Side chain choices in a minibinder against a winged helix protein

The starting design was a 73-residue minibinder, modelled with three helices lying against a winged helix DNA-binding domain-containing protein from Actinomycetes.

Target sequence: MSREEDAPAEVQPPDVSAAVHLDDVVHQRTRLGLLVVLAEVHQADFTYLRTRLQLTDGNLGKHIEILARHALVSVRKGYEGRRPRTWISISRAGKEALQQEVNALTALLSLDAQR

Starting binder: NNISVEEALDIMASEEIYRAIRSVLERRIRANEREGSPEARRRVRAHRHTIDFLRNAHEIAAWLARERRARAQ

Predicted structure:
Amino acid sequence: MSREEDAPAEVQPPDVSAAVHLDDVVHQRTRLGLLVVLAEVHQADFTYLRTRLQLTDGNLGKHIEILARHALVSVRKGYEGRRPRTWISISRAGKEALQQEVNALTALLSLDAQR
Amino acid sequence: NNISVEEALDIMASEEIYRAIRSVLERRIRANEREGSPEARRRVRAHRHTIDFLRNAHEIAAWLARERRARAQ
């Protein structure tokens, strides 16, 4: 009866399945928020993201690392004058992951209405 | 299935769509709590997790949309 669930923990074994890892990677409060910000602004520095999302340096750094490991964002380190800065940009795969997540969420409305 | 990134951001910013999706998930939570099986409890946790990240993403997207409009003035 209530067969349809938004977040099926169902993961196809085995593999480097990007779909499995992307579900866990995007189905997380901080990481989804990061993708939303970066999709809107295209590029942001670490301080902007930390302030906007009200995170600690360690927490933000861990989530950026996870997104980068899955190729959803890219990280560029540089300087503004003599001040070190880290720039984060959303990749094409990151945009696609956001789109897929939103599609899955809105699909709940169609399936529920049909019942 | 072929939404643009801009459309995805607009959907996330919509208060009406956010409340509608949340309502579906809340209804599913109540049904699973009545069932009570270990699998149903897992589904409750998953739906609560989804509501949390949905709310967070909605609030962020709505903020950005509002800031964008303010700067365009």

The binder's opening loop and first helix sat against the target around Q99, V102 and V36. Its second helix covered the target from L105 to D112, and its third ran along H27 to E40 and reached R52 and L53. All structures and binding outcomes here were computed, and none was measured. Each candidate was made from the baseline, the best design up to that point, and compared with it.

The first candidate was M12→Y, replacing a first-helix methionine that rested on target V102. It was expected to reduce affinity sharply. No reliable binding arrangement emerged, perhaps because a rigid ring could not fit where the flexible methionine had.

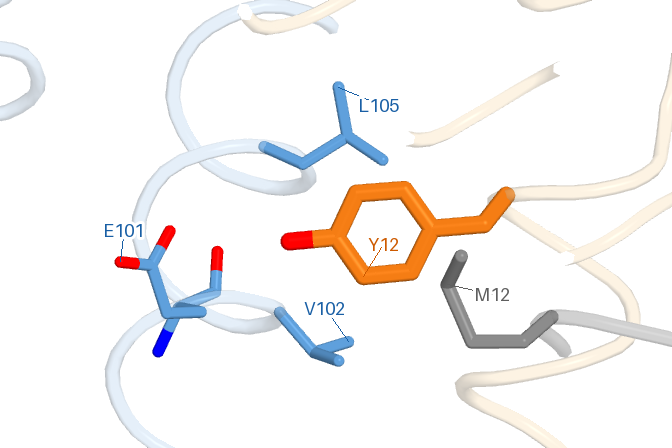
M12→Y near target E101, V102 and L105, with the old side chain gray, the new one orange and target residues blue. Only one of the repeated predictions is pictured each time, with dashes for its possible hydrogen bonds; only those that persist from model to model count as bonds in the text.

On the same helix, L9→W changed a leucine lying against target V36, A39 and E40. Predicted affinity fell steeply. The binder could not be placed with confidence, which suggested too little room for tryptophan.

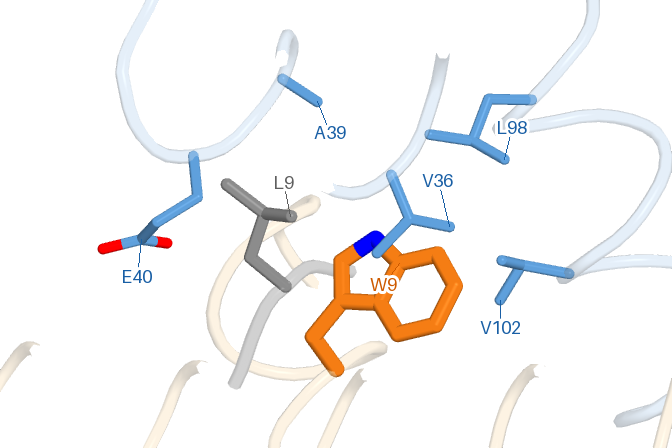
L9→W among target V36, A39, E40, L98 and V102.

I3→F altered a loop residue that touched target Q99, V102 and N103 and made a backbone hydrogen bond to Q99. This mutation was expected to enhance affinity greatly, and it entered the baseline. Phenylalanine kept the hydrogen bond and the packing on V102 and N103, while binder F53 lost contact with target R29. These contacts did not explain so large a gain.

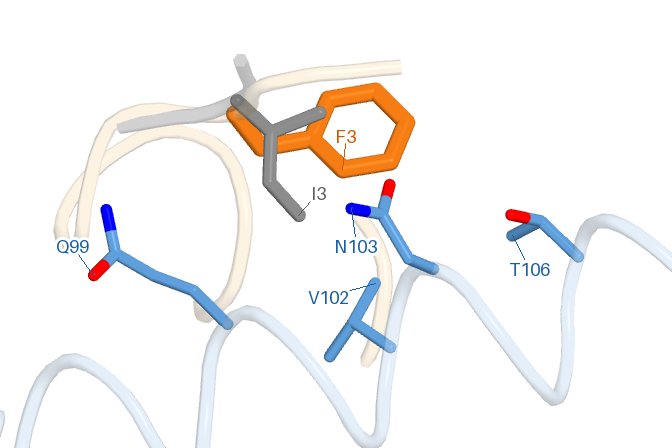
I3→F beside target Q99, V102, N103 and T106.

M12→N + D52→W replaced the methionine, now only grazing target V102 and L105, and a third-helix aspartate salt-bridged to target R29. The pair was expected to reduce affinity severely, and gave no dependable complex. Either polarity beside a hydrophobic patch or the exchange of a charge pair for bulk could have been responsible.

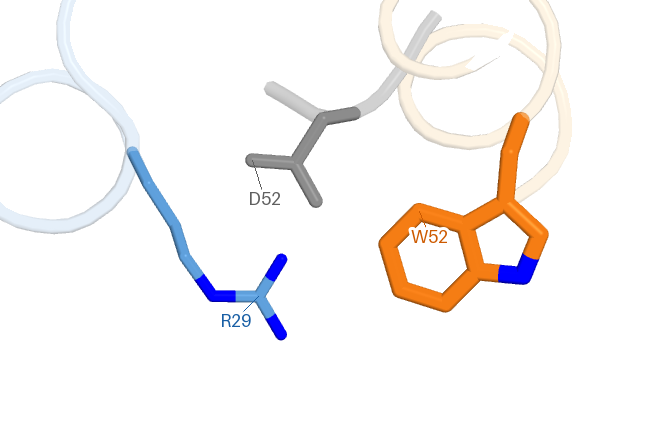
D52→W near target R29, overlaid on the baseline's pose.

F53→W + I60→K changed two third-helix residues, the first touching target H27 and L32, the second G33, V36 and L53. A large loss of affinity was predicted, with the binder's position left uncertain. Burying lysine's charge may have been costly, though the larger ring could also have crowded the interface.

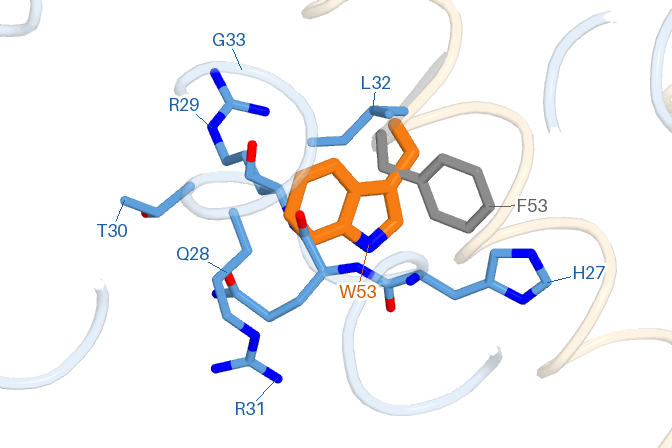
F53→W along target H27 through G33, overlaid on the baseline's pose.

A8→V enlarged a first-helix alanine tucked against target Q99 and V102. It was expected to reduce affinity greatly. The binder sat differently, with valine against target V102 and L105, implying that the earlier fit depended on a very small side chain.

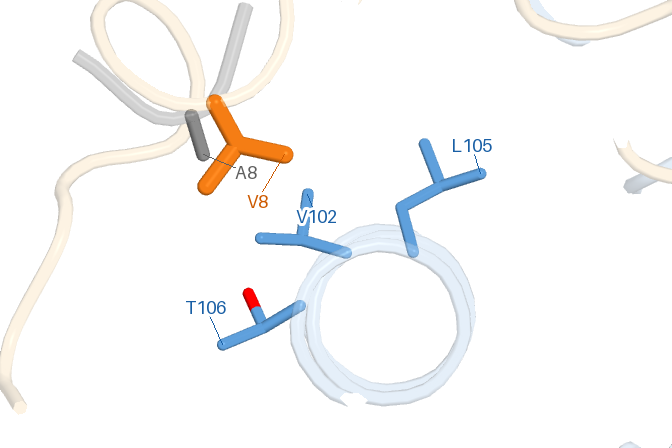
A8→V near target V102, L105 and T106, with the baseline overlaid on the candidate's pose.

S4→Q + L9→A changed a loop serine that brushed target Q99 and the leucine on target V36, A39 and E40. Computed affinity dropped far below the baseline's, and no convincing pose appeared. Lost leucine packing was a plausible cause, but the glutamine's effect could not be separated from it.

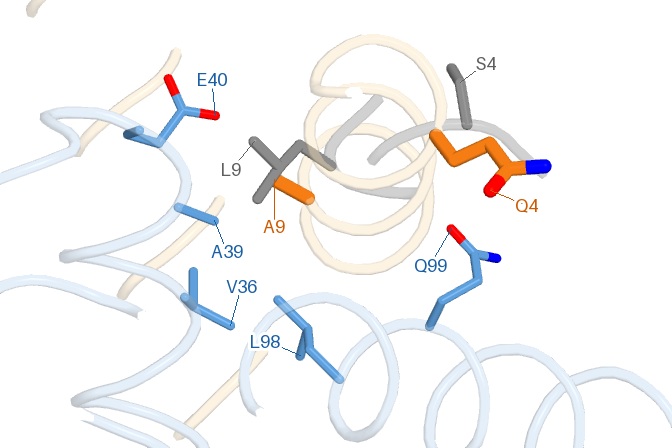
S4→Q + L9→A with target V36, A39, E40, L98 and Q99.

F53→V + N56→F replaced the ring on target H27 and L32 and a third-helix asparagine that lay against target R29, hydrogen bonding to its backbone. Together they were expected to enhance affinity, and both joined the baseline. Valine touched target H27, Q28, R29 and L32, the new phenylalanine reached R29, G33 and L53, and binder T50 gained packing and a hydrogen bond with target H27. Redistributing bulk may have seated the helix better, though neither mutation was tried alone.

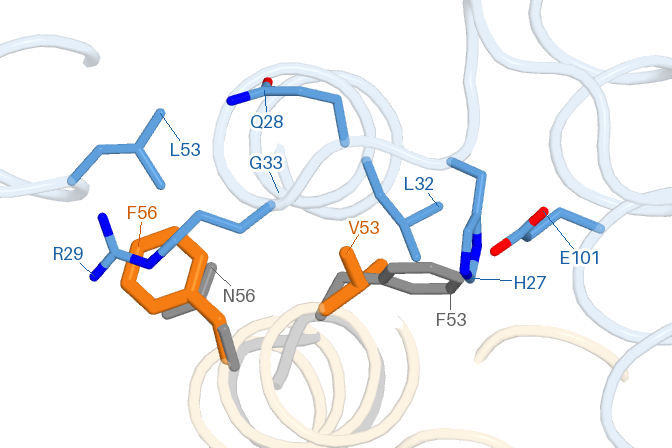
F53→V + N56→F against target H27, Q28, R29, L32, G33 and L53.

V5→T introduced a hydroxyl where the first helix met target K95 and Q99. Expected affinity held level, so the baseline stayed. Threonine hydrogen bonded to Q99, which binder A8 now also touched, possibly offsetting the lost valine packing.

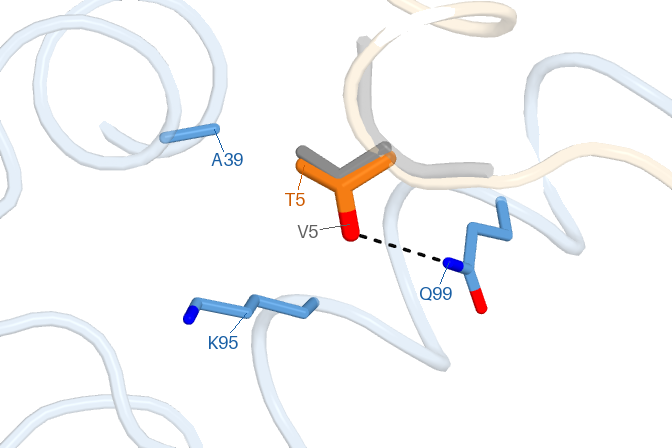
V5→T near target A39, K95 and Q99.

L9→M + F56→Q exchanged the leucine on target V36, A39 and E40 and the ring on target R29, G33 and L53. The pair was expected to leave affinity about the same and was not kept. Methionine retained leucine's partners, while glutamine lay against R29 and hydrogen bonded to its backbone and side chain. Polar bonds could apparently stand in for the ring's packing.

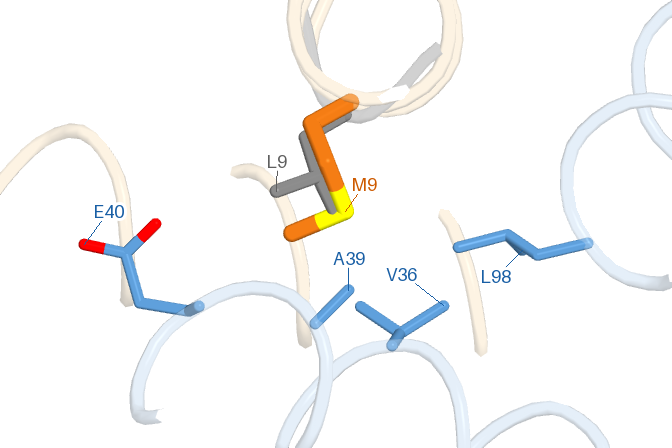
L9→M among target V36, A39, E40 and L98.

M12→L replaced the methionine, by now resting on target V102 and L105. Little change in affinity was predicted, and methionine stayed. Leucine contacted only V102, but a similarly sized aliphatic chain seemed sufficient.

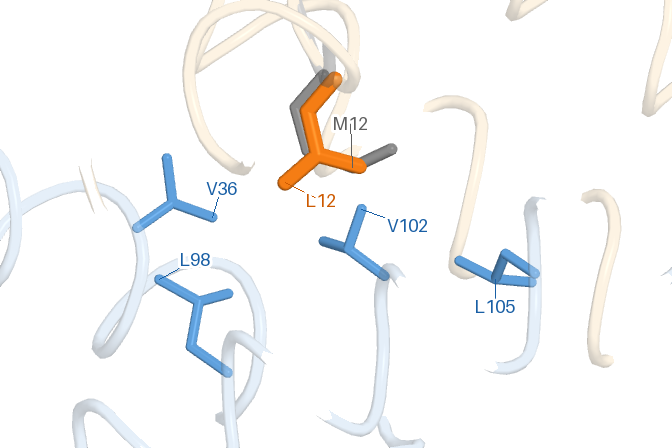
M12→L near target V36, L98, V102 and L105.

R68→A removed a third-helix salt bridge to target E40. Modelled affinity was essentially unchanged, and the baseline stood. Alanine scarcely reached E40, while binder R55 approached target R29 and binder R28 drew away from target R115. The bridge may have added little, as is common when water competes for the charges.

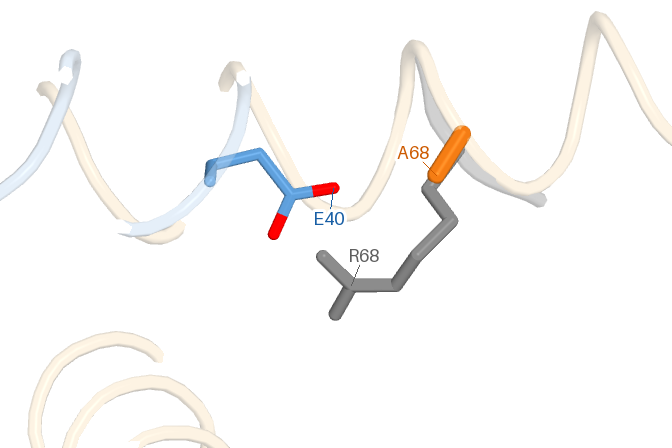
R68→A opposite target E40.

W63→E put an acid in place of a third-helix tryptophan lying on target R52. It was expected to have little effect on affinity and was set aside. Glutamate formed a salt bridge with R52, plausibly an even trade, although binder F56 lost touch with target G33.

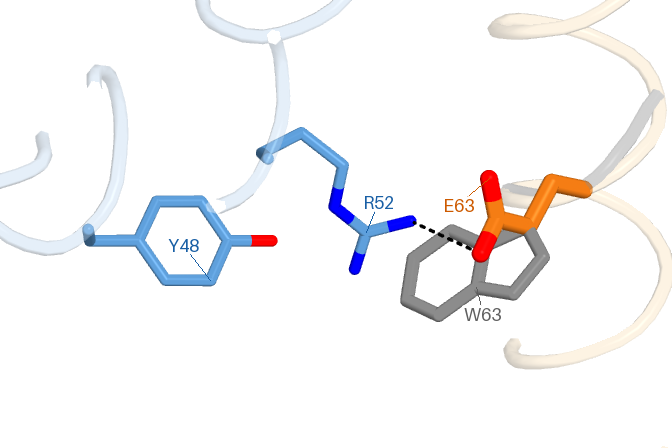
W63→E beside target Y48 and R52.

L25→F + F56→R changed a second-helix leucine on target L108 and the ring on target R29, G33 and L53. This candidate was expected to reduce affinity drastically, and it yielded no trustworthy placement. The new arginine may have been repelled by R29, or the new phenylalanine may have been too bulky.

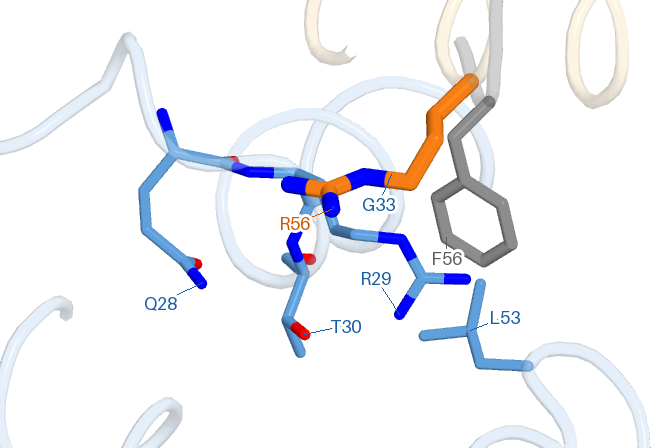
F56→R near target Q28, R29, T30, G33 and L53, overlaid on the baseline's pose.

V5→L + R28→V replaced the valine on target K95 and Q99 and a second-helix arginine near the like charge of target R115. Predicted affinity hardly moved, and neither was retained. Leucine additionally reached target A39, the new valine met target P14 and V16, and binder F3 touched target T106. Those gains were perhaps cancelled as binder L9 and A20 parted from target E40 and L109, respectively.

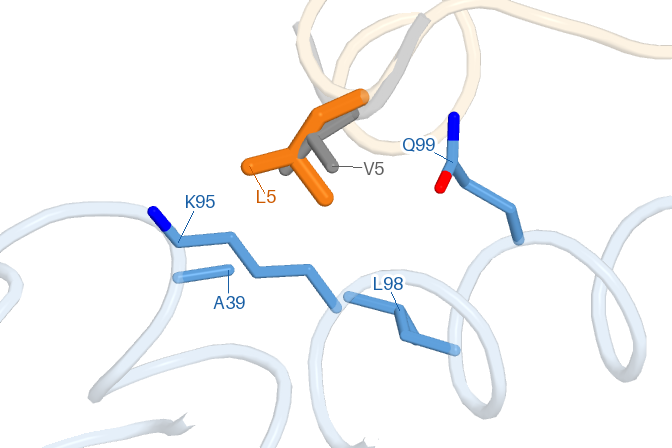
V5→L near target A39, K95, L98 and Q99.

F3→L + W63→T removed the rings resting on target V102 and N103 and on target R52. Affinity was expected to remain similar, leaving the baseline in place. Leucine preserved the loop's packing and backbone hydrogen bond, threonine only skimmed R52, and binder A20 and L64 lost some packing. Neither ring appeared essential.

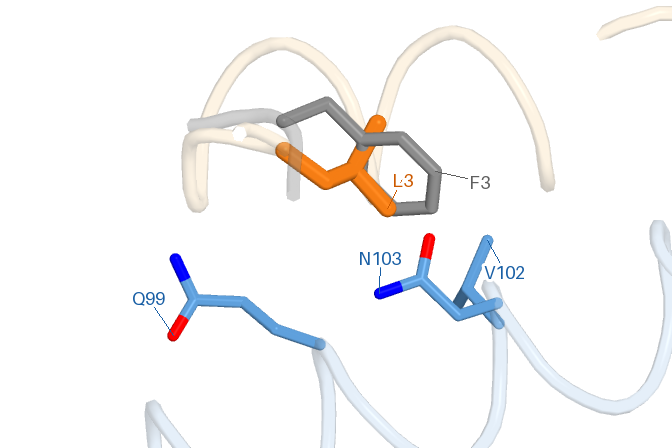
F3→L beside target Q99, V102 and N103.

I21→M + W63→F changed a second-helix isoleucine on target L105, T106 and L109 and the tryptophan on target R52. No appreciable shift in affinity was predicted, and the pair was not adopted. Both replacements kept the same partners despite small rearrangements elsewhere, suggesting tolerance for conservative swaps.

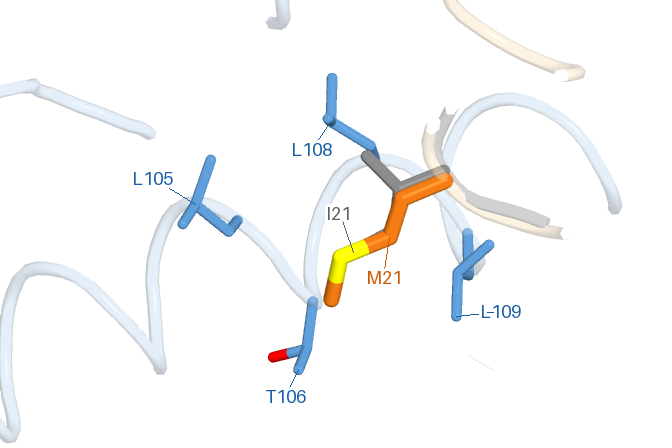
I21→M among target L105, T106, L108 and L109.

The best design carried I3→F + F53→V + N56→F and was expected to bind far more strongly than the start, in a confidently modelled complex.

Final binder: NNFSVEEALDIMASEEIYRAIRSVLERRIRANEREGSPEARRRVRAHRHTIDVLRFAHEIAAWLARERRARAQ

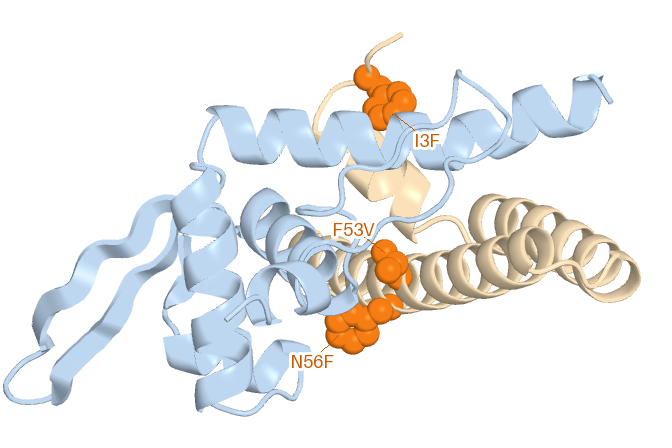
The final complex, with the target pale blue, the binder pale orange and side chains that differ from the start as orange spheres.

Against this target, the predictions favored closely fitted hydrophobic side chains on the binder's first helix: alanine at 8, and leucine or methionine at 9 and 12, facing the target around V36 and V102. Binder position 3 favored phenylalanine over isoleucine, with leucine apparently serving too. On the third helix, valine at 53 paired well with phenylalanine at 56, where glutamine also seemed acceptable. Binder I21, L25, I60 and L64 supplied further hydrophobic packing, while positions 5, 28, 63 and 68 were more forgiving.

The predictions argued most clearly against valine at binder position 8 and large rings at 9 or 12. Less certainly, since these came in pairs, they disfavored shrinking 9, making 12 polar, and placing positive charge at 56 or 60, beside target R29 and its neighboring hydrophobic surface.